# Antibody Fv designs against Cmr5

The target is the CRISPR type III-B/RAMP module-associated protein Cmr5 from Dethiosulfovibrio.

Target sequence: MTVTREQCFAQRAFKAVSDRIDGFGGSDRDKKLKEYKSFVRSFPALIQSCGLAQALAFAISKNHGDVVEDLMATLDHQGNSQDFQESVRTCQLRDYMRKSREAMDAAGWVKRYADGLIEDKE

Starting Fv, numbered sequentially along each chain: VH: EVQLVESGGGLVQPGGSLRLSCAASGYTLADYFTHWVRQAPGKGLEWIGGIHASLDVTIFSPKFKGRFTISADTSKNTAYLQMNSLRAEDTAVYYCARQDHQRVNYYWGQGTLVTVSS VL: DIQMTQSPSSLSASVGDRVTITCRASSSLYRGFVHWYQQKPGKAPKLLIYSVSYLQSGVPSRFSGSRSGTDFTLTISSLQPEDFATYYCQQLSSGYTFGQGTKVEIK

Here is the predicted structure of the unmutated complex.
């Protein structure tokens, strides 16, 4: 059966976010879940406003390599994070613009599932 | 005050159908995963599937896909398990459970017995 | 389509014994995780260990979980009278399937 790109992103983002949530544990689990959700909620807009290369660098600088990995899983990127970042930094403009649009869409699905699967705790 | 109450169990003949209900109170069912799990007499736990209505996500164990369906009615704060083509081996207590913190805490119902016997 | 084969299916042990229960996944759980539950007759299952090795709040430290490849292990370091129950693993990688259970009986 043929599926759309959005259906693929939805399926992959659901699994990526679910696996991420399961990977947090111990006494700081709630804190880490809150931090992950907060960053993911802003990440699509960051890509849109600053571009993909800068958004990835910012995520890494804020210790959100986890969000970068979950974006990569949603995009079905098979390499490691370093390879992904390098490809974004070195690709041609047309490819960069396409990658940025795809990444923004994929990040939107990660945000959607983080919003729905992670409870706000106070 | 989170509560789940299963209902709709009973005796049914092989090949028959039955719909179970999971009525939730104390929270909005649509905002959480609700899972169906069964336990045959003297046997272990068996996960059937789950639904998160707000996210439009339904997942199933491959064993039950096609014979069983899961739905929710958000206006009634209720999840459903529709079981078709029932067999004797489907005899079990059926539980619904709400997943909290995405798998850390579960709130379980008391279960409803389904007996499939000729 | 991941099956969890739990062993042993039952065991008899004395208070103070070290008890080890194993679940083996039928295929790789690349990024998958396993929960461990305790169930007493007539009661709903109680989560003991989440995500392989994290102890749930209120669970005694004599319970621990570990992983080696596709094998997942629940250990009770010194069995107590309240630990006589049935234990289940649950995989979280592809669906939420349970192992068959291990009944721990007093002997």
């Amino acid at each position: 059966m043929t599926v759309t790109r959005e259906q693929c992103f939805a399926q992959r983002a659901f699994k990526a976010v679910s696996d991420r949530i399961d990977g947090f544990g111990g006494s700081d689990r709630d804190k880490k879940l809150k931090e992950y959700k907060s960053f993911v909620r802003s990440f699509p807009a960051l890509i849109q406003s600053c571009g993909l290369a800068q958004a990835l660098a910012f995520a890494i600088s804020k210790n959100h390599g986890d969000v970068v990995e979950d974006l990569m899983a949603t995009l079905d990127h098979q390499g490691n994070s370093q390879d992904f970042q390098e490809s974004v930094r070195t690709c041609q403009l047309r490819d960069y613009m396409r990658k940025s649009r795809e990444a923004m869409d994929a990040a939107g699905w990660v945000k959607r599932y983080a919003d729905g699967l992670i409870e706000d705790k106070e | 005050e989170v509560q789940l109450v299963e209902s709709g169990g009973g005796l049914v003949q092989p090949g028959g159908s039955l719909r179970l209900s999971c009525a939730a109170s104390g929270y909005t069912l649509a905002d959480y995963f609700t899972h169906w799990v069964r336990q045959a007499p003297g046997k272990g736990l068996e996960w059937i599937g789950g639904i998160h209505a707000s996210l439009d996500v339904t997942i199933f164990s491959p064993k039950f896909k096609g014979r069983f369906t899961i739905s929710a009615d958000t206006s009634k704060n209720t999840a459903y398990l529709q079981m078709n083509s029932l067999r004797a081996e489907d005899t079990a207590v059926y539980y619904c459970a709400r997943q909290d913190h995405q798998r850390v805490n579960y709130y379980w119902g008391q279960g409803t017995l389904v007996t499939v016997s000729s | 389509d991941i099956q969890m084969t739990q062993s042993p299916s039952s065991l008899s042990a004395s208070v103070g014994d070290r008890v080890t229960i194993t679940c083996r996944a039928s295929s790789s759980l690349y990024r998958g995780f396993v929960h461990w539950y305790q169930q007493k007759p007539g009661k709903a299952p109680k989560l003991l260990i989440y995500s392989v090795s994290y102890l749930q709040s209120g669970v005694p430290s004599r319970f621990s979980g570990s992983r080696s490849g596709t094998d997942f292990t629940l250990t009770i370091s010194s069995l107590q009278p309240e630990d006589f129950a049935t234990y289940y693993c649950q995989q979280l990688s592809s669906g939420y399937t349970f192992g068959q259970g291990t009944k721990v009986e007093i002997k």

All structures and outcomes here are computed predictions, and binding has not been measured.

## Heavy-chain Leu55Asn, light-chain Arg31Tyr and Ser51Glu

Heavy-chain Leu55Asn with light-chain Arg31Tyr and Ser51Glu ranks lower than the starting design, which remains the running best. Heavy-chain Leu55 originally lies against target Arg112, Tyr113, Gly116 and Leu117, and light-chain Ser51 hydrogen-bonds to the backbone of target Asp22. The mutant has no reliable placement. Weaker hydrophobic packing and a new acid near Asp22 may outweigh relief of the repulsion between light-chain Arg31 and target Arg20.

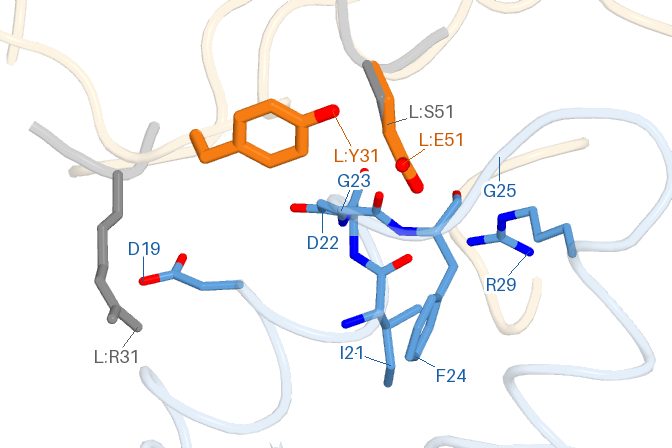
Light-chain Arg31Tyr and Ser51Glu are overlaid on the earlier pose near target Asp19, Asp22 and Gly23, with old side chains gray, new ones orange and target residues blue. These views use one predicted model apiece and draw its polar contacts as dashes; the text counts only contacts that most of the models share.

## Heavy-chain Gln102Ile, light-chain Phe33Leu and Leu92Lys

Combining heavy-chain Gln102Ile with light-chain Phe33Leu and Leu92Lys also ranks lower. Heavy-chain Gln102 only grazes the target, while both light-chain residues rest against target Asp22. Lysine could in principle pair with that aspartate, but the mutant's pose is too uncertain to show this or explain the decline.

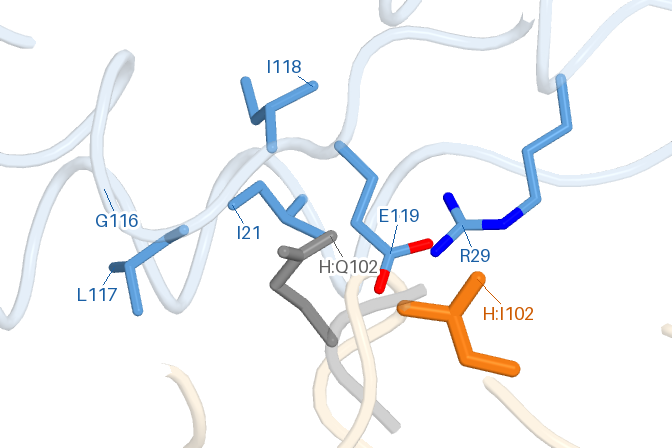
Heavy-chain Gln102Ile is shown with target Ile21, Arg29, Leu117 and Glu119.

## Heavy-chain Arg98Lys, light-chain Arg31Ile and Tyr54Ile

The mutant carrying heavy-chain Arg98Lys and light-chain Arg31Ile and Tyr54Ile ranks far lower. Light-chain Tyr54 covers target Gly25 and Gly26, where exposed backbone plausibly suits a flat ring better than a branched side chain. Heavy-chain Arg98 has no persistent target contact but may support its own loop. No dependable pose emerges, and the three effects cannot be separated.

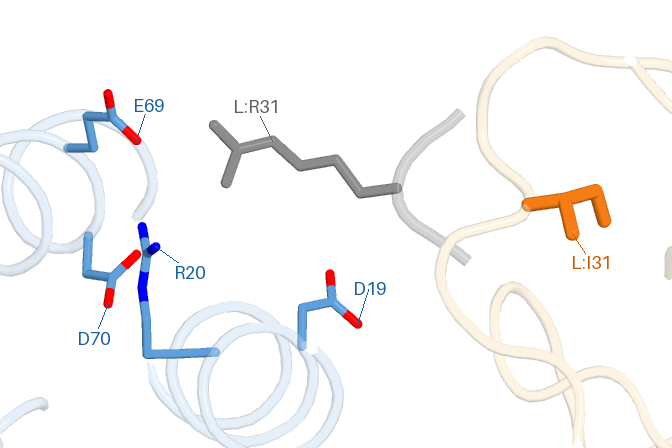
Light-chain Arg31Ile is overlaid on the earlier pose near target Asp19, Arg20, Glu69 and Asp70.

## Heavy-chain Arg98Asn, light-chain Leu92Trp and Ser93Gln

With heavy-chain Arg98Asn and light-chain Leu92Trp and Ser93Gln, the design again ranks far lower. In the running best, light-chain Leu92 touches target Asp22, and the backbone of light-chain Ser93 hydrogen-bonds to target Lys15. The mutant's contacts are unresolved. Tryptophan may crowd the helix, or losing heavy-chain Arg98 may disturb CDR-H3.

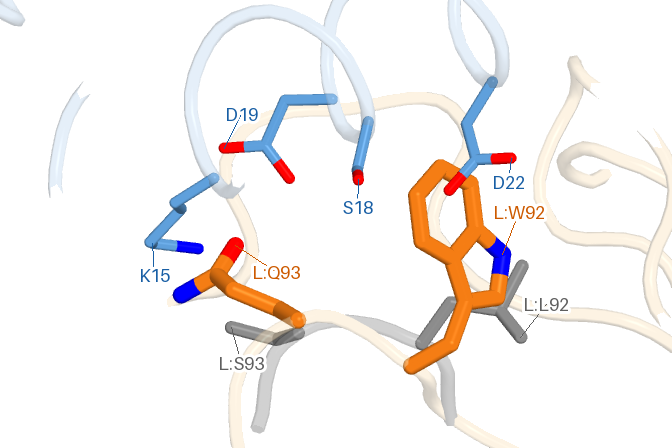
Light-chain Leu92Trp and Ser93Gln are superimposed on the earlier pose beside target Lys15, Ser18, Asp19 and Asp22.

## Heavy-chain Phe33Tyr

Heavy-chain Phe33Tyr alone ranks lower. The phenylalanine sits against target Phe14 and Leu117, and adding a hydroxyl leaves the binder without a well-defined pose. The longer side chain may fit poorly among its present neighbours.

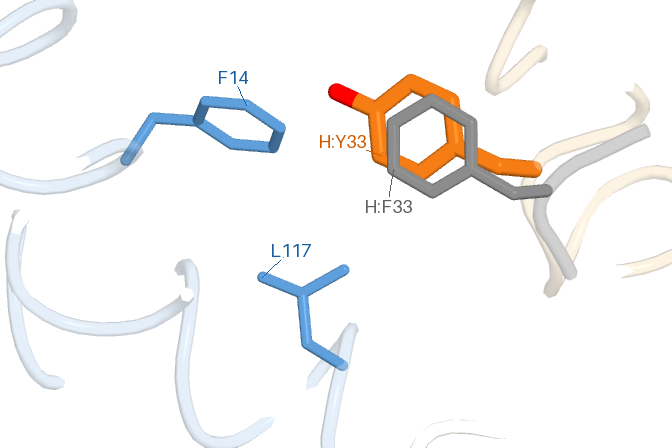
Heavy-chain Phe33Tyr is laid onto the earlier pose beside target Phe14 and Leu117.

## Light-chain Tyr54Asp

Light-chain Tyr54Asp ranks lower too, so the starting design is still the running best. The mutation removes the ring covering target Gly25 and Gly26, and the new placement is uncertain. A short, charged side chain probably cannot replace that broad contact with the backbone.

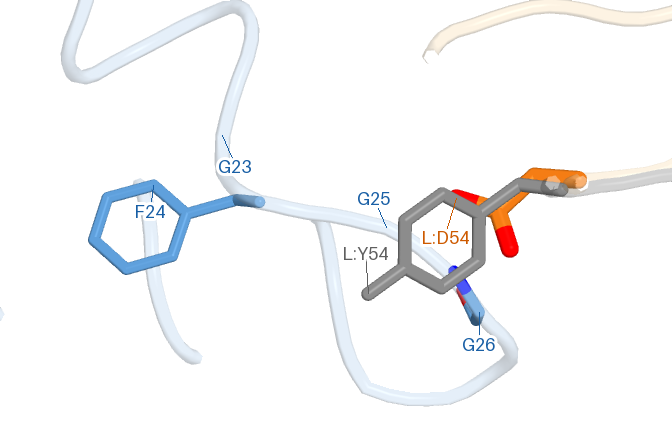
Light-chain Tyr54Asp is overlaid on the earlier pose along target Gly23, Phe24, Gly25 and Gly26.

## Heavy-chain Asn105Arg

Heavy-chain Asn105Arg ranks higher and becomes the running best. Neither residue at this CDR-H3 position contacts the target consistently. Elsewhere, light-chain Arg31 no longer sits close to the like charge of target Arg20, and light-chain Ser93 bonds to target Lys15 through its side chain instead of its backbone. The benefit appears indirect, and the contacts do not reveal how it arises.

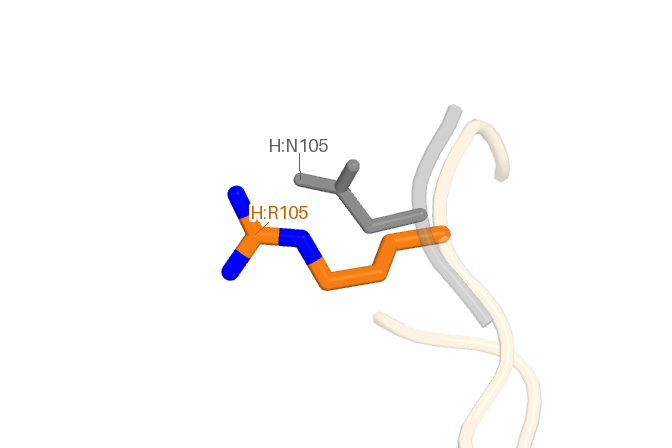
Heavy-chain Asn105Arg is shown with no target residue close enough to draw.

## Heavy-chain Phe33Tyr and His52Phe, light-chain Gln56Ala

Together, heavy-chain Phe33Tyr and His52Phe and light-chain Gln56Ala rank higher, and all three are carried forward. Heavy-chain His52 only brushes target Gly116 and Leu117, whereas Phe52 settles against target Phe14 and Leu117. Heavy-chain Tyr33 keeps the Phe14 contact but gives up Leu117. Light-chain position 56 has no steady contact before or after.

The pose also shifts. Heavy-chain Ile59 reaches target Phe14, and heavy-chain Gln99 and His101 hydrogen-bond to target Asp22 and Ser18 respectively, while some contacts with target Gly116 and Glu119 disappear. Since Phe33Tyr ranks lower by itself in the starting design, Phe52 covering the hydrophobic patch is a plausible source of the gain, though no mutant isolates it.

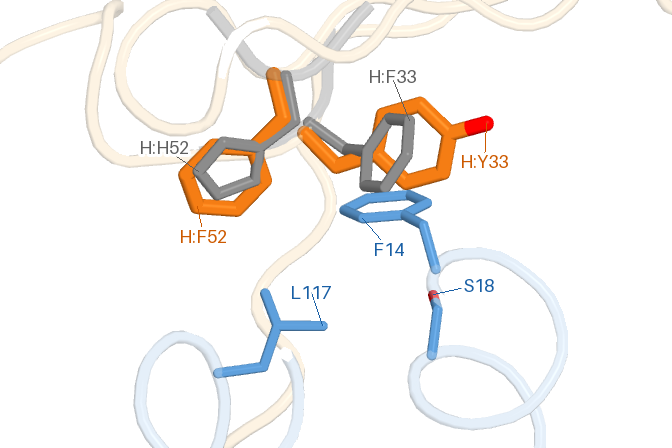
Heavy-chain Phe33Tyr and His52Phe are shown near target Phe14, Ser18 and Leu117, with the old binder laid onto the new pose.

## Heavy-chain Asp31Asn

The single mutation heavy-chain Asp31Asn ranks far lower than the running best. Asp31 has no lasting target contact, yet replacing it with a neutral residue of similar shape leaves the pose unresolved. The contacts do not explain this; an effect on loop conformation or overall charge is possible.

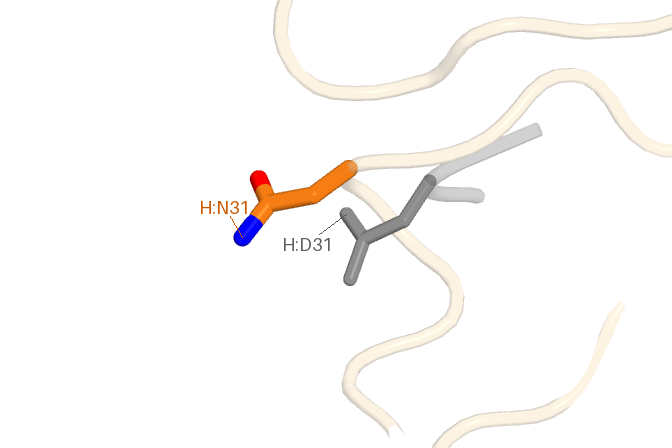
Heavy-chain Asp31Asn appears without target residues, as none lies near enough.

## Light-chain Phe33Tyr, Tyr50Phe and Ser94Gly

Light-chain Phe33Tyr, Tyr50Phe and Ser94Gly give a mutant that ranks far lower. In the running best, light-chain Phe33 lies across target Asp19, Arg20 and Gly23, light-chain Tyr50 meets target Gly25, and light-chain Ser94 skims target Lys15. The mutant cannot be placed reliably. Adding or removing a ring hydroxyl could upset close packing, and glycine could loosen CDR-L3.

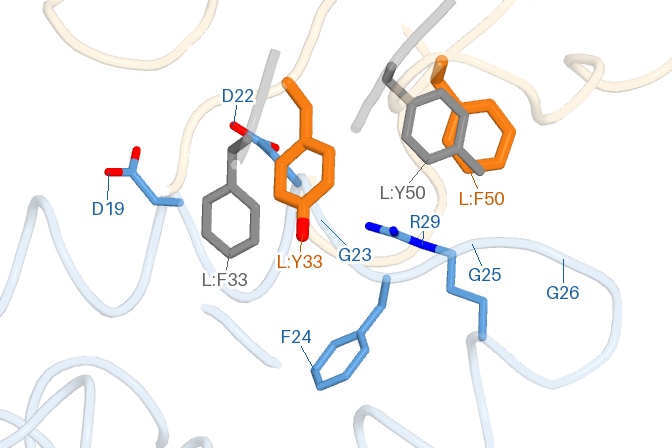
Light-chain Phe33Tyr and Tyr50Phe are shown with target Asp19, Asp22, Gly23 and Gly25.

## Heavy-chain Gln99Arg and His101Leu, light-chain Gly95Asp

Heavy-chain Gln99Arg and His101Leu with light-chain Gly95Asp rank about level with the running best and are not kept. Where heavy-chain Gln99 hydrogen-bonds to target Asp22, arginine forms salt bridges with Asp19 and Asp22 and bonds to the Ser18 backbone. Heavy-chain Leu101 adds contact with target Leu117 but loses histidine's hydrogen bonds to Ser18 and Asp22. Light-chain position 95 remains at the fringe of target Lys15. The gains and losses may cancel.

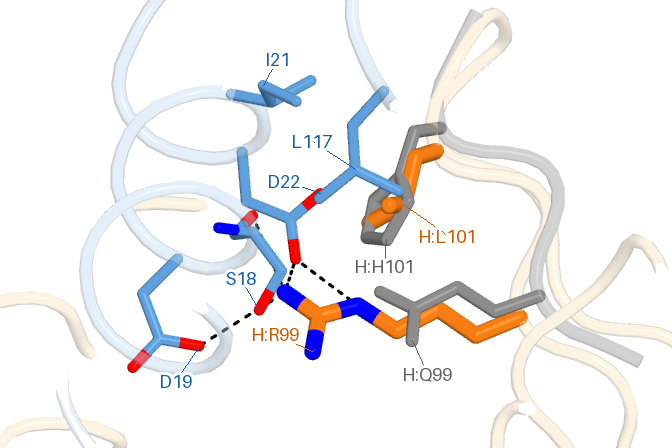
Heavy-chain His101Leu and Gln99Arg are shown among target Ser18, Asp19, Ile21, Asp22 and Leu117.

## Heavy-chain Ala30Ser, Tyr33Glu and Thr58Lys

With heavy-chain Ala30Ser, Tyr33Glu and Thr58Lys, the design ranks far higher and becomes the running best. Heavy-chain Glu33 still lies against target Phe14 and adds a hydrogen bond to target Ser18. Glutamate seems suited to this boundary, offering methylene groups to the ring and a carboxylate to the hydroxyl.

Heavy-chain position 30 still has no steady contact, position 58 still only grazes target Gln11, and heavy-chain Gln102 loses its packing against target Glu119. Glu33 is thus the likeliest contributor, although this mutant alone cannot establish that.

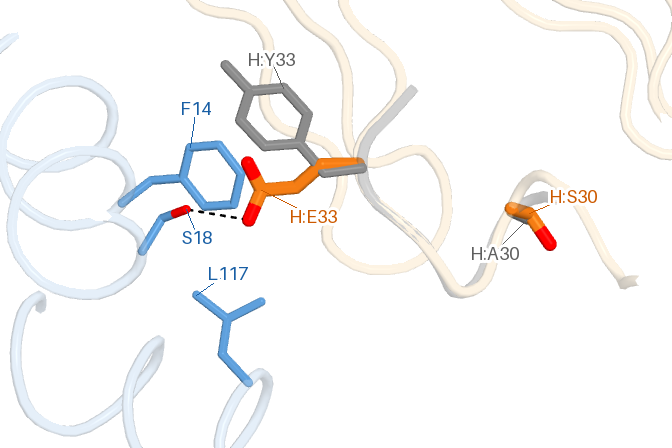
Heavy-chain Tyr33Glu and Ala30Ser are shown with target Phe14, Ser18 and Leu117.

## Heavy-chain Glu33Tyr and Lys58Thr, light-chain Ser93Asp

The heavy-chain reversions Glu33Tyr and Lys58Thr, joined by light-chain Ser93Asp, rank far lower. The carboxylate that bonds to target Ser18 is gone, and no clear pose remains. Heavy-chain Lys58 and light-chain Ser93 make only marginal contact, with target Gln11 and Lys15 respectively, which points tentatively to heavy-chain position 33.

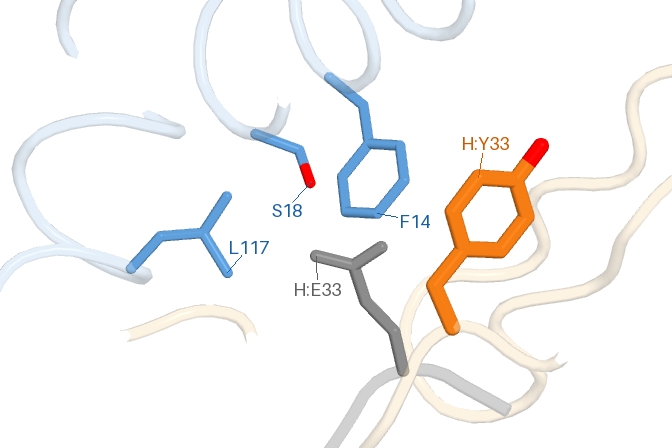
Heavy-chain Glu33Tyr is shown beside target Phe14, Ser18 and Leu117.

## Heavy-chain Lys58Arg and Val104Leu, light-chain Tyr30Gly

Heavy-chain Lys58Arg and Val104Leu plus light-chain Tyr30Gly rank far lower. Light-chain Tyr30 rests on target Glu69, Met72 and Ala73 and hydrogen-bonds to the Glu69 backbone, none of which glycine preserves. Heavy-chain position 104 moves from target Asp22 to Arg29, and heavy-chain position 58 loses its faint contact with target Gln11.

Heavy-chain Gln102 gains contacts with target Ile118 and Glu119, but heavy-chain Glu33 loses its bond to Ser18, and heavy-chain Leu55 and Ile59 lose some packing. Removing the tyrosine is a plausible main cause, though the other mutations may share in it.

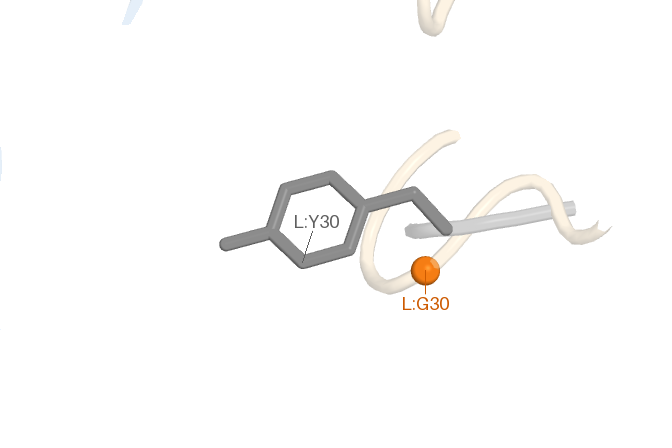
Light-chain Tyr30Gly is shown with the old binder laid onto the new pose and no target residue near enough to draw.

## Heavy-chain Phe52Ser and Ile59Asp, light-chain Ser93Asn

A mutant combining heavy-chain Phe52Ser and Ile59Asp with light-chain Ser93Asn ranks far lower. Heavy-chain Phe52 covers target Phe14 and Leu117, heavy-chain Ile59 meets target Gln11, Phe14 and Lys15, and light-chain Ser93 is peripheral. The new pose is uncertain, but two small polar replacements probably strip much of the hydrophobic cover from Phe14.

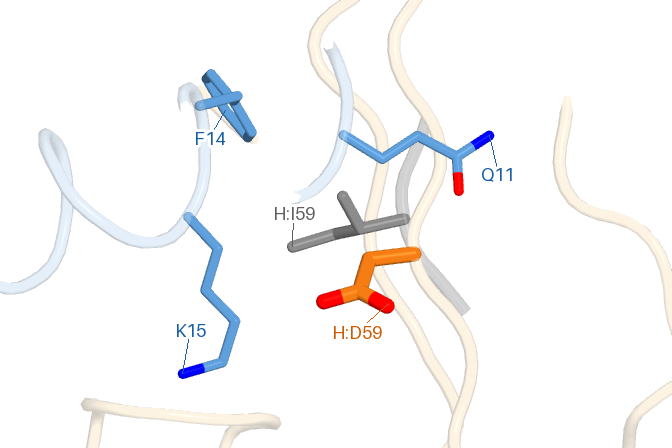
Heavy-chain Ile59Asp is superimposed on the earlier pose near target Gln11, Phe14 and Lys15.

## Heavy-chain Glu33Tyr

On its own, heavy-chain Glu33Tyr ranks far lower. Glutamate touches target Phe14 and bonds to Ser18, whereas tyrosine yields no trustworthy pose. Because heavy-chain Ser30 and Lys58 remain, this mutant isolates position 33 and shows that those two cannot sustain the earlier gain with tyrosine there.

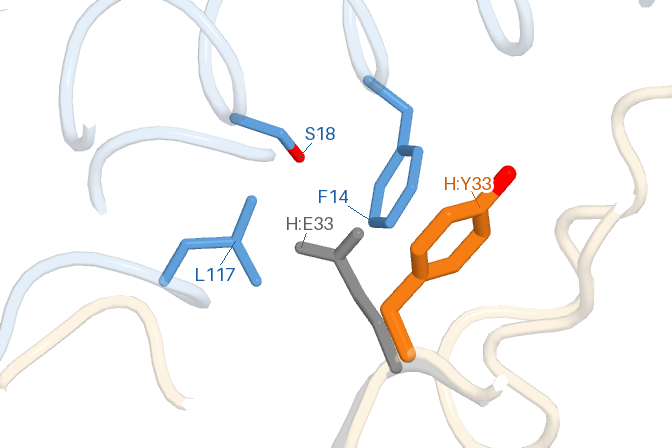
Heavy-chain Glu33Tyr is drawn with target Phe14, Ser18 and Leu117.

## Heavy-chain Glu33Phe, Lys58Thr and Gln99Arg

Heavy-chain Glu33Phe, Lys58Thr and Gln99Arg together rank lower, leaving the running best unchanged. Heavy-chain Phe33 keeps contact with target Phe14 but cannot hydrogen-bond to Ser18, and heavy-chain position 58 stays marginal. Heavy-chain Arg99 again bridges to target Asp19 and Asp22, while heavy-chain His101 loses its bonds to Ser18 and Asp22. The salt bridges apparently do not make up for the disrupted hydrogen bonds.

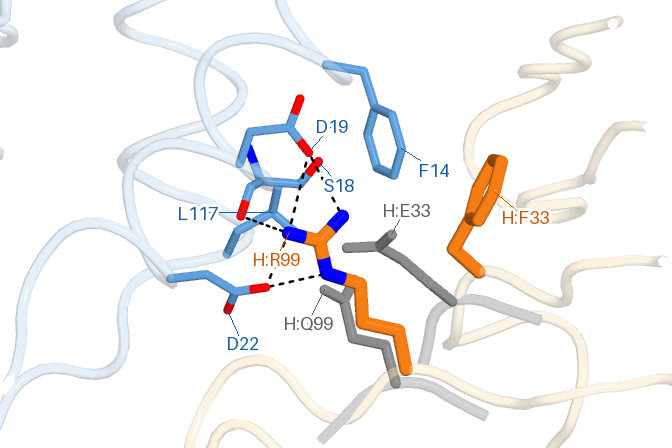
Heavy-chain Gln99Arg and Glu33Phe are shown with target Phe14, Ser18, Asp19, Asp22 and Leu117.

## The overall best design and what the predictions favor

The overall best design ranks far higher than the start and has a confidently predicted interface. It carries heavy-chain Ala30Ser, Phe33Glu, His52Phe, Thr58Lys and Asn105Arg, with light-chain Gln56Ala.

Final Fv: VH: EVQLVESGGGLVQPGGSLRLSCAASGYTLSDYETHWVRQAPGKGLEWIGGIFASLDVKIFSPKFKGRFTISADTSKNTAYLQMNSLRAEDTAVYYCARQDHQRVRYYWGQGTLVTVSS VL: DIQMTQSPSSLSASVGDRVTITCRASSSLYRGFVHWYQQKPGKAPKLLIYSVSYLASGVPSRFSGSRSGTDFTLTISSLQPEDFATYYCQQLSSGYTFGQGTKVEIK

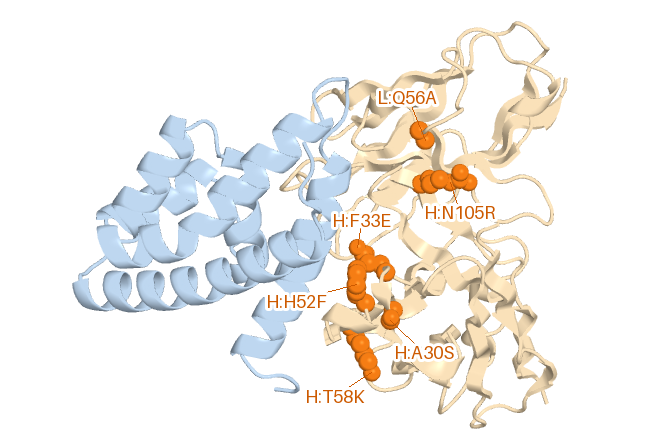
The whole final complex shows the target in pale blue and the binder in pale orange, with side chains that differ from the start as orange spheres.

The predictions favor hydrophobic cover over target Phe14, Tyr113 and Leu117, supplied by an aromatic ring at heavy-chain position 52 and aliphatic side chains at 55, 57 and 59. Beside that patch, they favor hydrogen-bonding partners for target Ser18 and Asp22, here heavy-chain Glu33, Gln99 and His101. Glu33 has the most direct support. Arginine at heavy-chain position 99 adds modelled salt bridges, but neither mutant containing it ranks higher.

On the light chain, the favored design places aromatic rings at positions 33, 50 and 54 along target Gly23 to Gly26, and Tyr30 against target Glu69, Met72 and Ala73. Light-chain Tyr96 hydrogen-bonds to target Asp19, and light-chain Arg31 pairs with target Asp19 and Asp70 despite nearby positive charges, though neither is tested alone.

The predictions argue against tyrosine in place of heavy-chain Glu33 and aspartate in place of light-chain Tyr54. Combined mutants also caution against small polar residues at heavy-chain positions 52 and 59, glycine at light-chain position 30, and replacing heavy-chain Arg98. Residues without steady target contact matter too: the predictions favor keeping heavy-chain Asp31 and Arg105.